The binder, an antibody Fv, covers a patch of strands, loops and a few helical residues on an archaeal L-threonylcarbamoyladenylate synthase, including the C-terminal end of the sequence shown. All structures and binding outcomes here are computed predictions, not measurements.

Target: MNGLPASAKGGAVFVYPTDTIYGLGCNASSEAAVKKIRRLKKRDKKPFSVIAPGKAWITKNCVVSKRAAAFIKNKLPGPYTVILPLKNKRCVAPSVTNGLETLGVRMPKHWFASVVAEAGVPFVTTSVNLSGGKPMTSLKDAERKVIEAADIVVYEGIKRGKPSKKIFFC

Starting design: VH: QVQLVQSGAEVKKPGSSVKVSCKASGYILSMIDTHWVRQAPGQGLEWMGIISEAWDATYYNQRFKGRVTITADESTSTAYMELSSLRSEDTAVYYCARSWVIIGGLDYWGQGTLVTVSS VL: DIVMTQTPLSLSVTPGQPASISCRSSQSLLLNDGYTYLHWYLQKPGQSPQLLIYKVSNRASGVPDRFSGSGSGTDFTLKISRVEAEDVGVYYCMQAKDQPYTFGQGTKLEIK

Structure prediction before any mutation:
Amino acid sequence: MNGLPASAKGGAVFVYPTDTIYGLGCNASSEAAVKKIRRLKKRDKKPFSVIAPGKAWITKNCVVSKRAAAFIKNKLPGPYTVILPLKNKRCVAPSVTNGLETLGVRMPKHWFASVVAEAGVPFVTTSVNLSGGKPMTSLKDAERKVIEAADIVVYEGIKRGKPSKKIFFC
Amino acid sequence: QVQLVQSGAEVKKPGSSVKVSCKASGYILSMIDTHWVRQAPGQGLEWMGIISEAWDATYYNQRFKGRVTITADESTSTAYMELSSLRSEDTAVYYCARSWVIIGGLDYWGQGTLVTVSS
Amino acid sequence: DIVMTQTPLSLSVTPGQPASISCRSSQSLLLNDGYTYLHWYLQKPGQSPQLLIYKVSNRASGVPDRFSGSGSGTDFTLKISRVEAEDVGVYYCMQAKDQPYTFGQGTKLEIK
Repeated sequence: MNGLPASAKGGAVFVYPTDTIYGLGCNASSEAAVKKIRRLKKRDKKPFSVIAPGKAWITKNCVVSKRAAAFIKNKLPGPYTVILPLKNKRCVAPSVTNGLETLGVRMPKHWFASVVAEAGVPFVTTSVNLSGGKPMTSLKDAERKVIEAADIVVYEGIKRGKPSKKIFFC
Repeated sequence: QVQLVQSGAEVKKPGSSVKVSCKASGYILSMIDTHWVRQAPGQGLEWMGIISEAWDATYYNQRFKGRVTITADESTSTAYMELSSLRSEDTAVYYCARSWVIIGGLDYWGQGTLVTVSS
Repeated sequence: DIVMTQTPLSLSVTPGQPASISCRSSQSLLLNDGYTYLHWYLQKPGQSPQLLIYKVSNRASGVPDRFSGSGSGTDFTLKISRVEAEDVGVYYCMQAKDQPYTFGQGTKLEIK
């Protein structure tokens, strides 16, 4: 998969594997790319989470309490979404947060996290399927419109994990 | 004009549960996080927990050892706090309050709900 | 849990005189954004608490300028330059640095 980090940095829309389920994502700094994902997930105004390119990115851009710092140190990478107050509101494109001052941050225990780290950008992570639908575990249960619209589909077989657990530090 | 309006006073027996509601009225941004704070008669304030509707996420003060459950209904702009296995020391006024992350303070408070636990 | 300690626990003040309330935390309330997460509330008799001061020194909307907050690290002060009858109630400091959030014991202000 040559060029995956360059494609991620450039704003390509991905369907990609994680340590839990398949995700839909793009460079979170690209308003244009984020808006493509927003259009695919019509009628969903909820914020998107991001994969951080590294722990340093989290502490630079988010407000991190003592409990949050301990969690990040001890539990990430892992199957968690850590919800933190934003320190730097410009660290992601406006359509990621939709006016919220908090951010959900992930570091999956999966090789795709290395693609994001090499790209050096925050990377949108949201479900492939619409709100209220079941997670994508294989190509058979994926939203066809999303698969067809994605620029890159990275498939590594069935993923039967549960969605990440949200840990709230606000 | 934002207001937080809570359900009315309740009298409960030990061992039962209570569920207090908190309805937000006026224009409410999707960034509202709802906190619950209680105050026993003649005592100070005790933070119980928080819910974020935007993230569908909660955090509870571990002092309550899983007896507290905080939920919300986005369609009615109403948050709920349920306290189970009630004891006489749970007699208190229960407040809902809102915060903005940037301010970090509880800038709107409900009127309070008196819950009395007696045999 | 971060322990918040207020002194005094009660004050009786002649109208027009200044008042000062101290709050100490068991650890620094500074976070990595450069702000210190110490807030002050007033609970007037028979009312819900209301926010007075956020992040040490910032007055909430509608709060008169006779109220001021100061401090850093673990030591904080709320001052009222001239006490008025409407200032009667219980004053609480609160830390919002780390969950569970915690309040001081309260300081009751009465008119002499």

Numbering is sequential along each chain. Binder residues are marked VH or VL, and unmarked residues are the target's. Each mutation is made on, and compared with, the running best, initially the starting design.

VL Asp98 hydrogen-bonds to Ser65 and the Arg67 backbone, and rests against Arg67. Could VL D98T weaken the interaction with the target?

Result: Yes, it is predicted to weaken it greatly. No reliable binding pose emerges. Threonine probably cannot reproduce the carboxylate's hydrogen bonds.

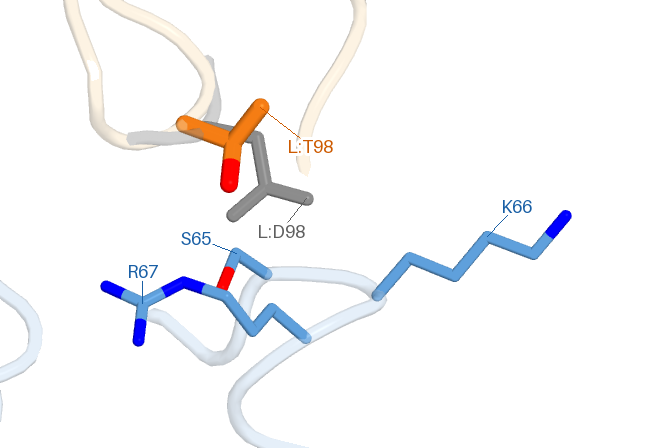
VL D98T beside Ser65, Lys66 and Arg67, with the old side chain gray, the new one orange and target residues blue. These views use one predicted model apiece and draw its polar contacts as dashes; the discussion ignores those that don't recur across predictions.

At the same aspartate, does VL D98Y reduce the binder's affinity?

Result: Yes, predicted affinity falls sharply. The pose is again uncertain. Both replacements remove a negative charge, which probably suits this spot beside Lys66 and Arg67.

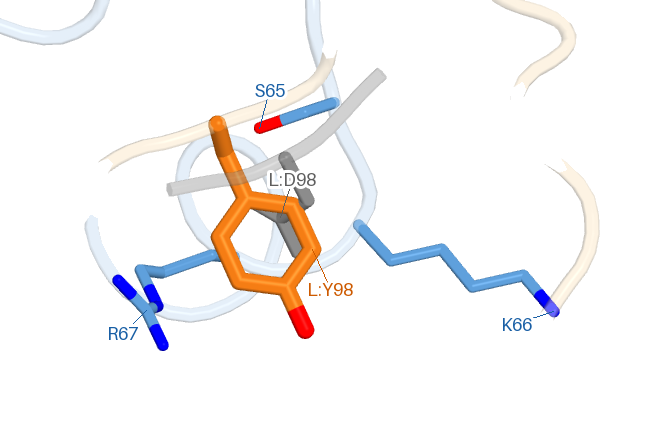
VL D98Y with Ser65, Lys66 and Arg67.

VH Ile50 lies against Phe168. Does the VH I50L variant represent an improvement in binding?

Result: No, a large predicted regression. The binder cannot be placed with confidence. Leucine is similarly hydrophobic, so side-chain shape may be what matters.

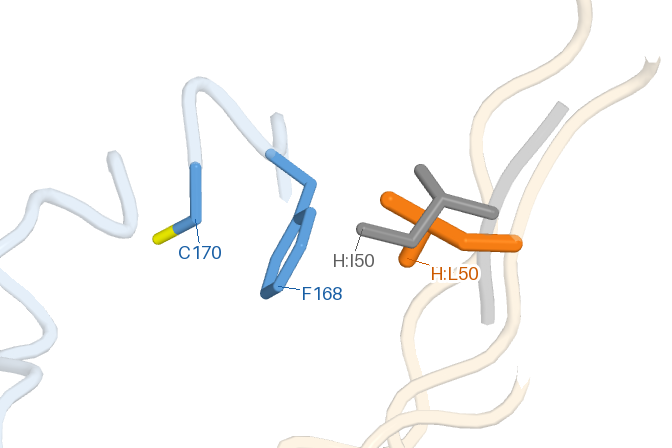
VH I50L near Phe168 and Cys170.

VL Gln99 hydrogen-bonds to Arg67 and the Cys170 backbone. Is VL Q99E harmful or helpful to the complex?

Result: Harmful, as modelled. Glutamate keeps the Cys170 bond and forms a salt bridge with Arg67, but VL Asp98 no longer rests against that arginine. The neighbouring acids may compete for it.

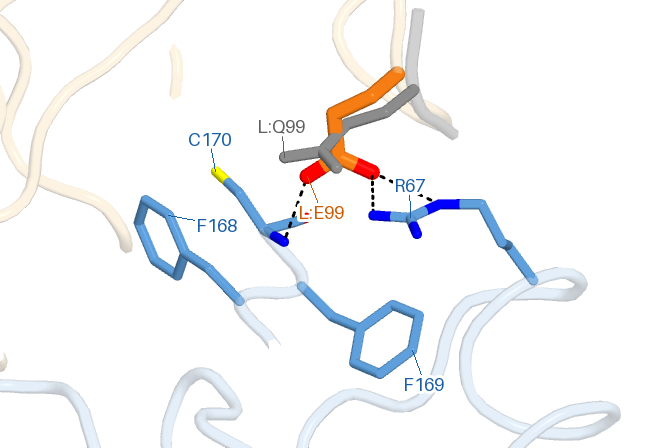
VL Q99E with Arg67 and Phe168 through Cys170.

VL Asp33 sits against Val63 and Lys87. Would swapping in VL D33Y be an upgrade for binding?

Result: No, a predicted downgrade. Tyrosine keeps only the Lys87 contact, while VL Tyr35 now meets both target residues. VL Asn32 loses its bond to the Thr59 backbone, and VH loses contacts with Leu100 and Glu101, suggesting that the bulky ring shifts the fit.

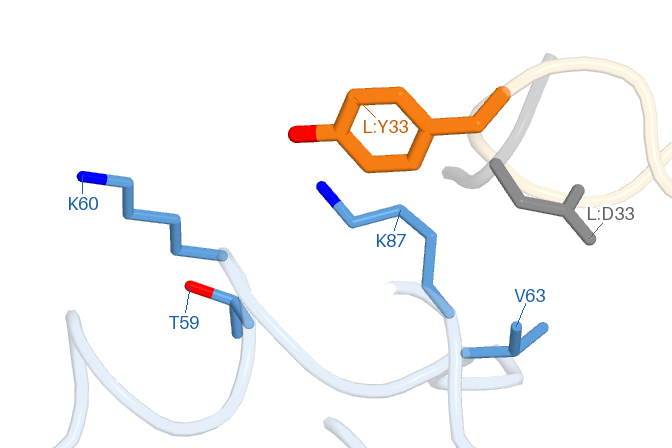
VL D33Y among Thr59, Lys60, Val63 and Lys87.

VL Tyr37, in CDR-L1, has no consistent contact with the target. Could VL Y37L weaken the interaction?

Result: Yes, severe weakening is predicted. No dependable pose is found. Target contacts do not explain this, though the ring may support the binding loops.

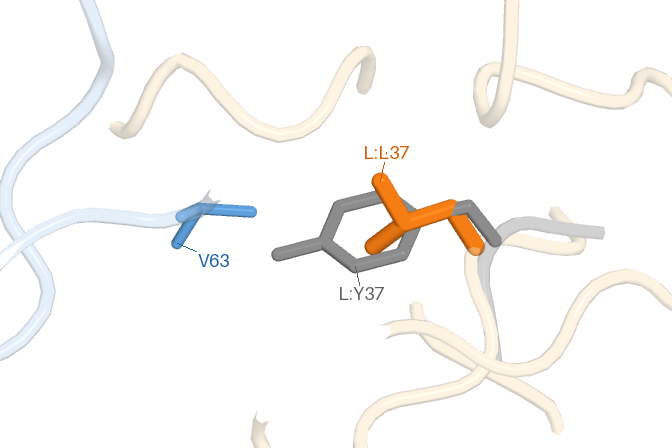
VL Y37L near Val63.

Back at the aspartate touching Val63 and Lys87, does VL D33P reduce affinity?

Result: Yes, it is expected to. Proline makes no lasting contact, and although VL Tyr35 again meets Val63 and Lys87, VL Asn32 loses its bonds to the Thr59 and Cys62 backbones. Both mutations here seem to unsettle that asparagine.

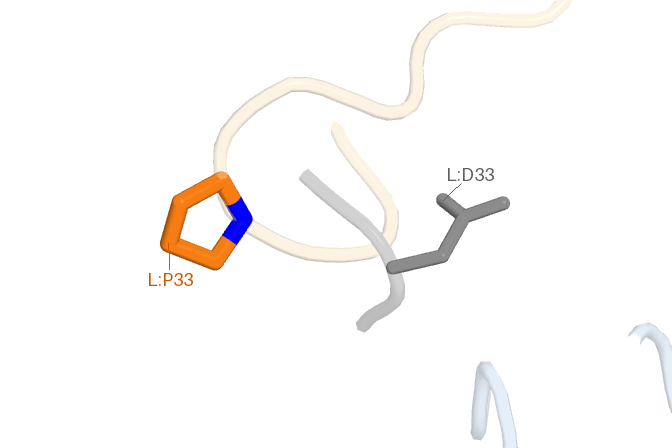
VL D33P, with the old binder overlaid on the new pose and no target residue close enough to draw.

On the other chain, VH Asp33 in CDR-H1 only grazes Phe168. Does VH D33F improve binding?

Result: Yes, a predicted improvement, and this design becomes the running best. The ring contacts Thr102, Phe168 and Cys170, and probably suits this largely nonpolar patch better than a charge does. VL Gln99 loses its bond to the Cys170 backbone.

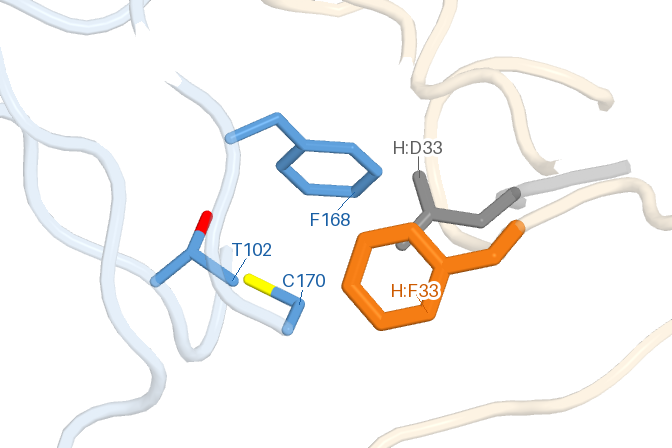
VH D33F with Thr102, Phe168 and Cys170.

VH Ser52, in CDR-H2, also touches Phe168. Is VH S52R harmful or helpful to the complex?

Result: Very harmful, by prediction. No trustworthy pose remains, perhaps because a long, charged side chain cannot fit where serine does.

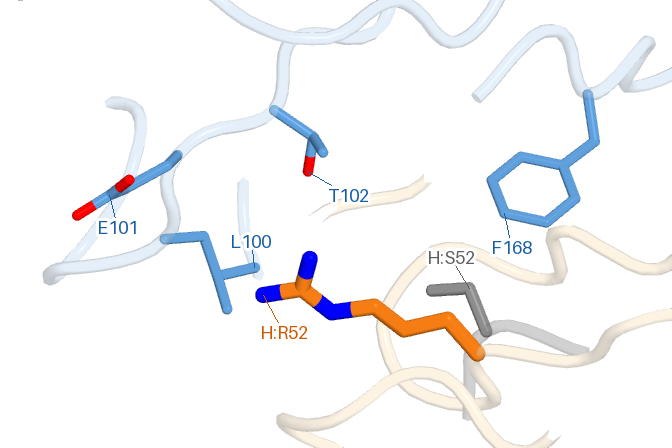
VH S52R overlaid on the earlier design's pose, with Leu100, Glu101, Thr102 and Phe168.

VH Ile102, in CDR-H3, leans on Glu101. Suppose VH I102S is swapped in. Would that be an upgrade?

Result: Yes, a predicted upgrade, and it joins VH D33F in the running best. VH Ser102 and VH Val101 both make backbone hydrogen bonds with Glu101, and VL Gln99 regains its Cys170 bond. A small polar residue may let the loop approach the glutamate more closely.

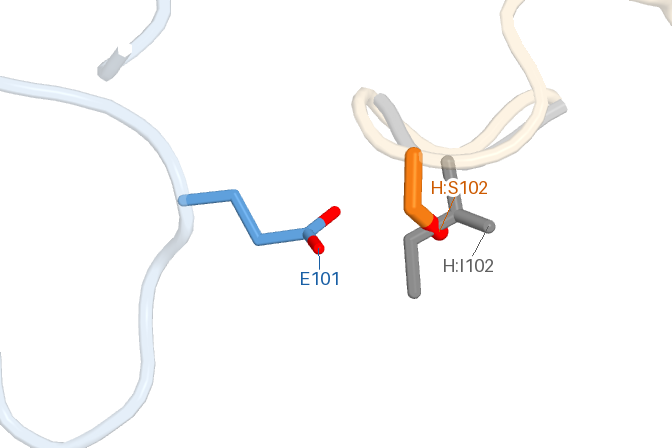
VH I102S beside Glu101.

VL Asn32 hydrogen-bonds to the backbones of Thr59, Cys62 and Val64, touches Val63, and bonds to Lys87 through its own backbone. Could VL N32M weaken the interaction?

Result: Yes, the predicted loss is large. Methionine merely brushes Lys87, and VL Leu31 loses contact with Val63. The likely cause is removal of the amide, whose hydrogen bonds methionine cannot replace.

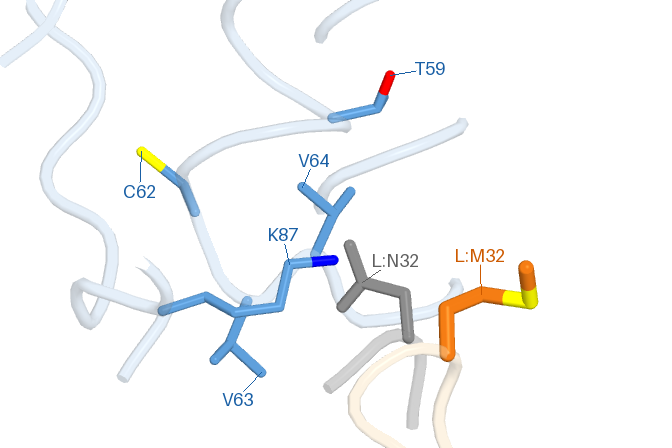
VL N32M with Thr59, Cys62, Val63, Val64 and Lys87.

VH Ile50 still contacts Phe168. With VH D33F/I102S in place, does VH I50L reduce affinity?

Result: Yes, computed affinity drops. Leucine keeps the Phe168 contact, but VH Phe33 parts from Cys170 and VH Ser52 from Phe168. New contacts, including a salt bridge from VH Asp56 to Lys46, apparently do not compensate. Isoleucine's branching seems to fit better in both backgrounds.

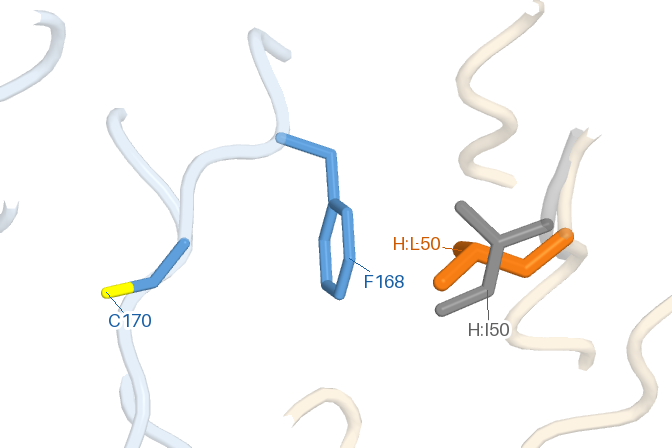
VH I50L beside Phe168 and Cys170.

VH Met31, in CDR-H1, rests on Gly99 and Leu100. Does the VH M31R variant represent an improvement?

Result: No, predicted binding is about the same, and the running best keeps methionine. Arginine only skims Asn98, Gly99 and Leu100, suggesting that close contact here contributes little.

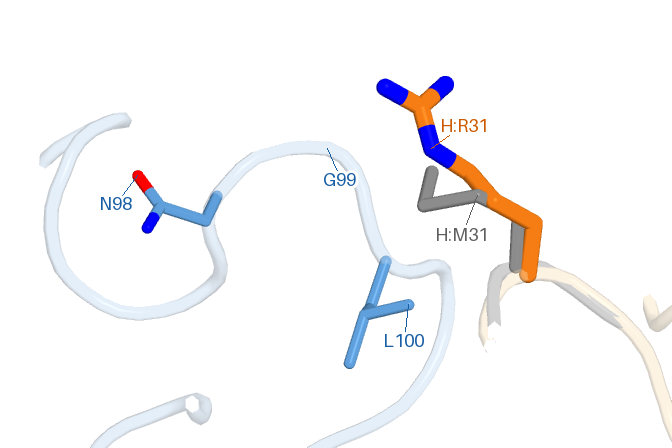
VH M31R with Asn98, Gly99 and Leu100.

VH Trp100, in CDR-H3, makes only glancing contact with Glu101. Is VH W100S harmful or helpful to the complex?

Result: Helpful, as modelled, and the mutation is kept. Serine touches Glu101 just as lightly, so its contacts do not explain the gain. Removing bulk may help the loop settle.

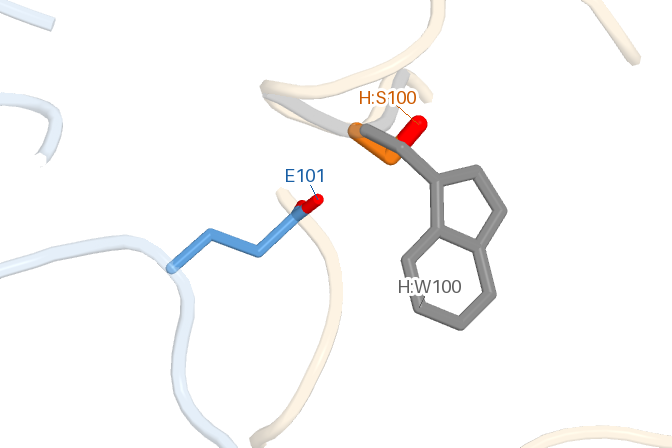
VH W100S near Glu101.

The best design overall carries VH D33F/W100S/I102S with VL unchanged, and is predicted to bind far better than the start, in a confidently modelled pose.

Final design: VH: QVQLVQSGAEVKKPGSSVKVSCKASGYILSMIFTHWVRQAPGQGLEWMGIISEAWDATYYNQRFKGRVTITADESTSTAYMELSSLRSEDTAVYYCARSSVSIGGLDYWGQGTLVTVSS VL: DIVMTQTPLSLSVTPGQPASISCRSSQSLLLNDGYTYLHWYLQKPGQSPQLLIYKVSNRASGVPDRFSGSGSGTDFTLKISRVEAEDVGVYYCMQAKDQPYTFGQGTKLEIK

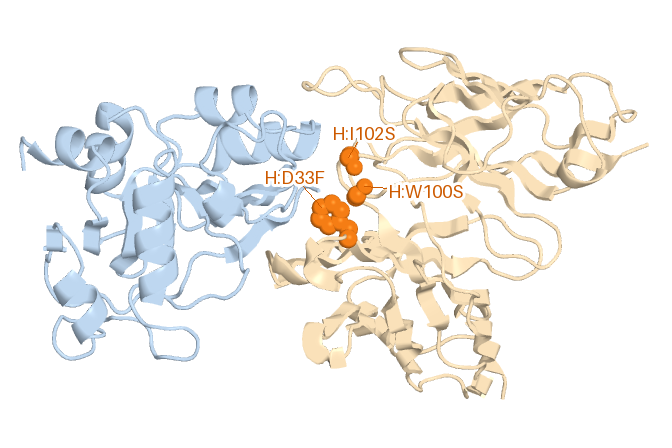
The whole final complex, with the target pale blue, the binder pale orange and side chains that differ from the start as orange spheres.

The predictions favor a binder that fits closely around Phe168, with an aromatic ring at VH 33, isoleucine at VH 50 and a small residue at VH 52. Nearby, VH Trp55 spans Pro47, Ile83, Leu103 and Gly104, though no mutation tests it. Facing Glu101, they favor small polar serines at VH 100 and 102 over bulky hydrophobic residues.

In VL, they favor hydrogen-bonding side chains: asparagine at 32 for the backbone around Cys62, aspartate beside it at 33, aspartate at 98 for Ser65 and Arg67, and neutral glutamine at 99 for the target's C-terminal end. They argue against removing these polar groups, adding a second acid beside Arg67, crowding VH 52, or assuming that a residue without steady target contact, such as VL Tyr37, is free to change.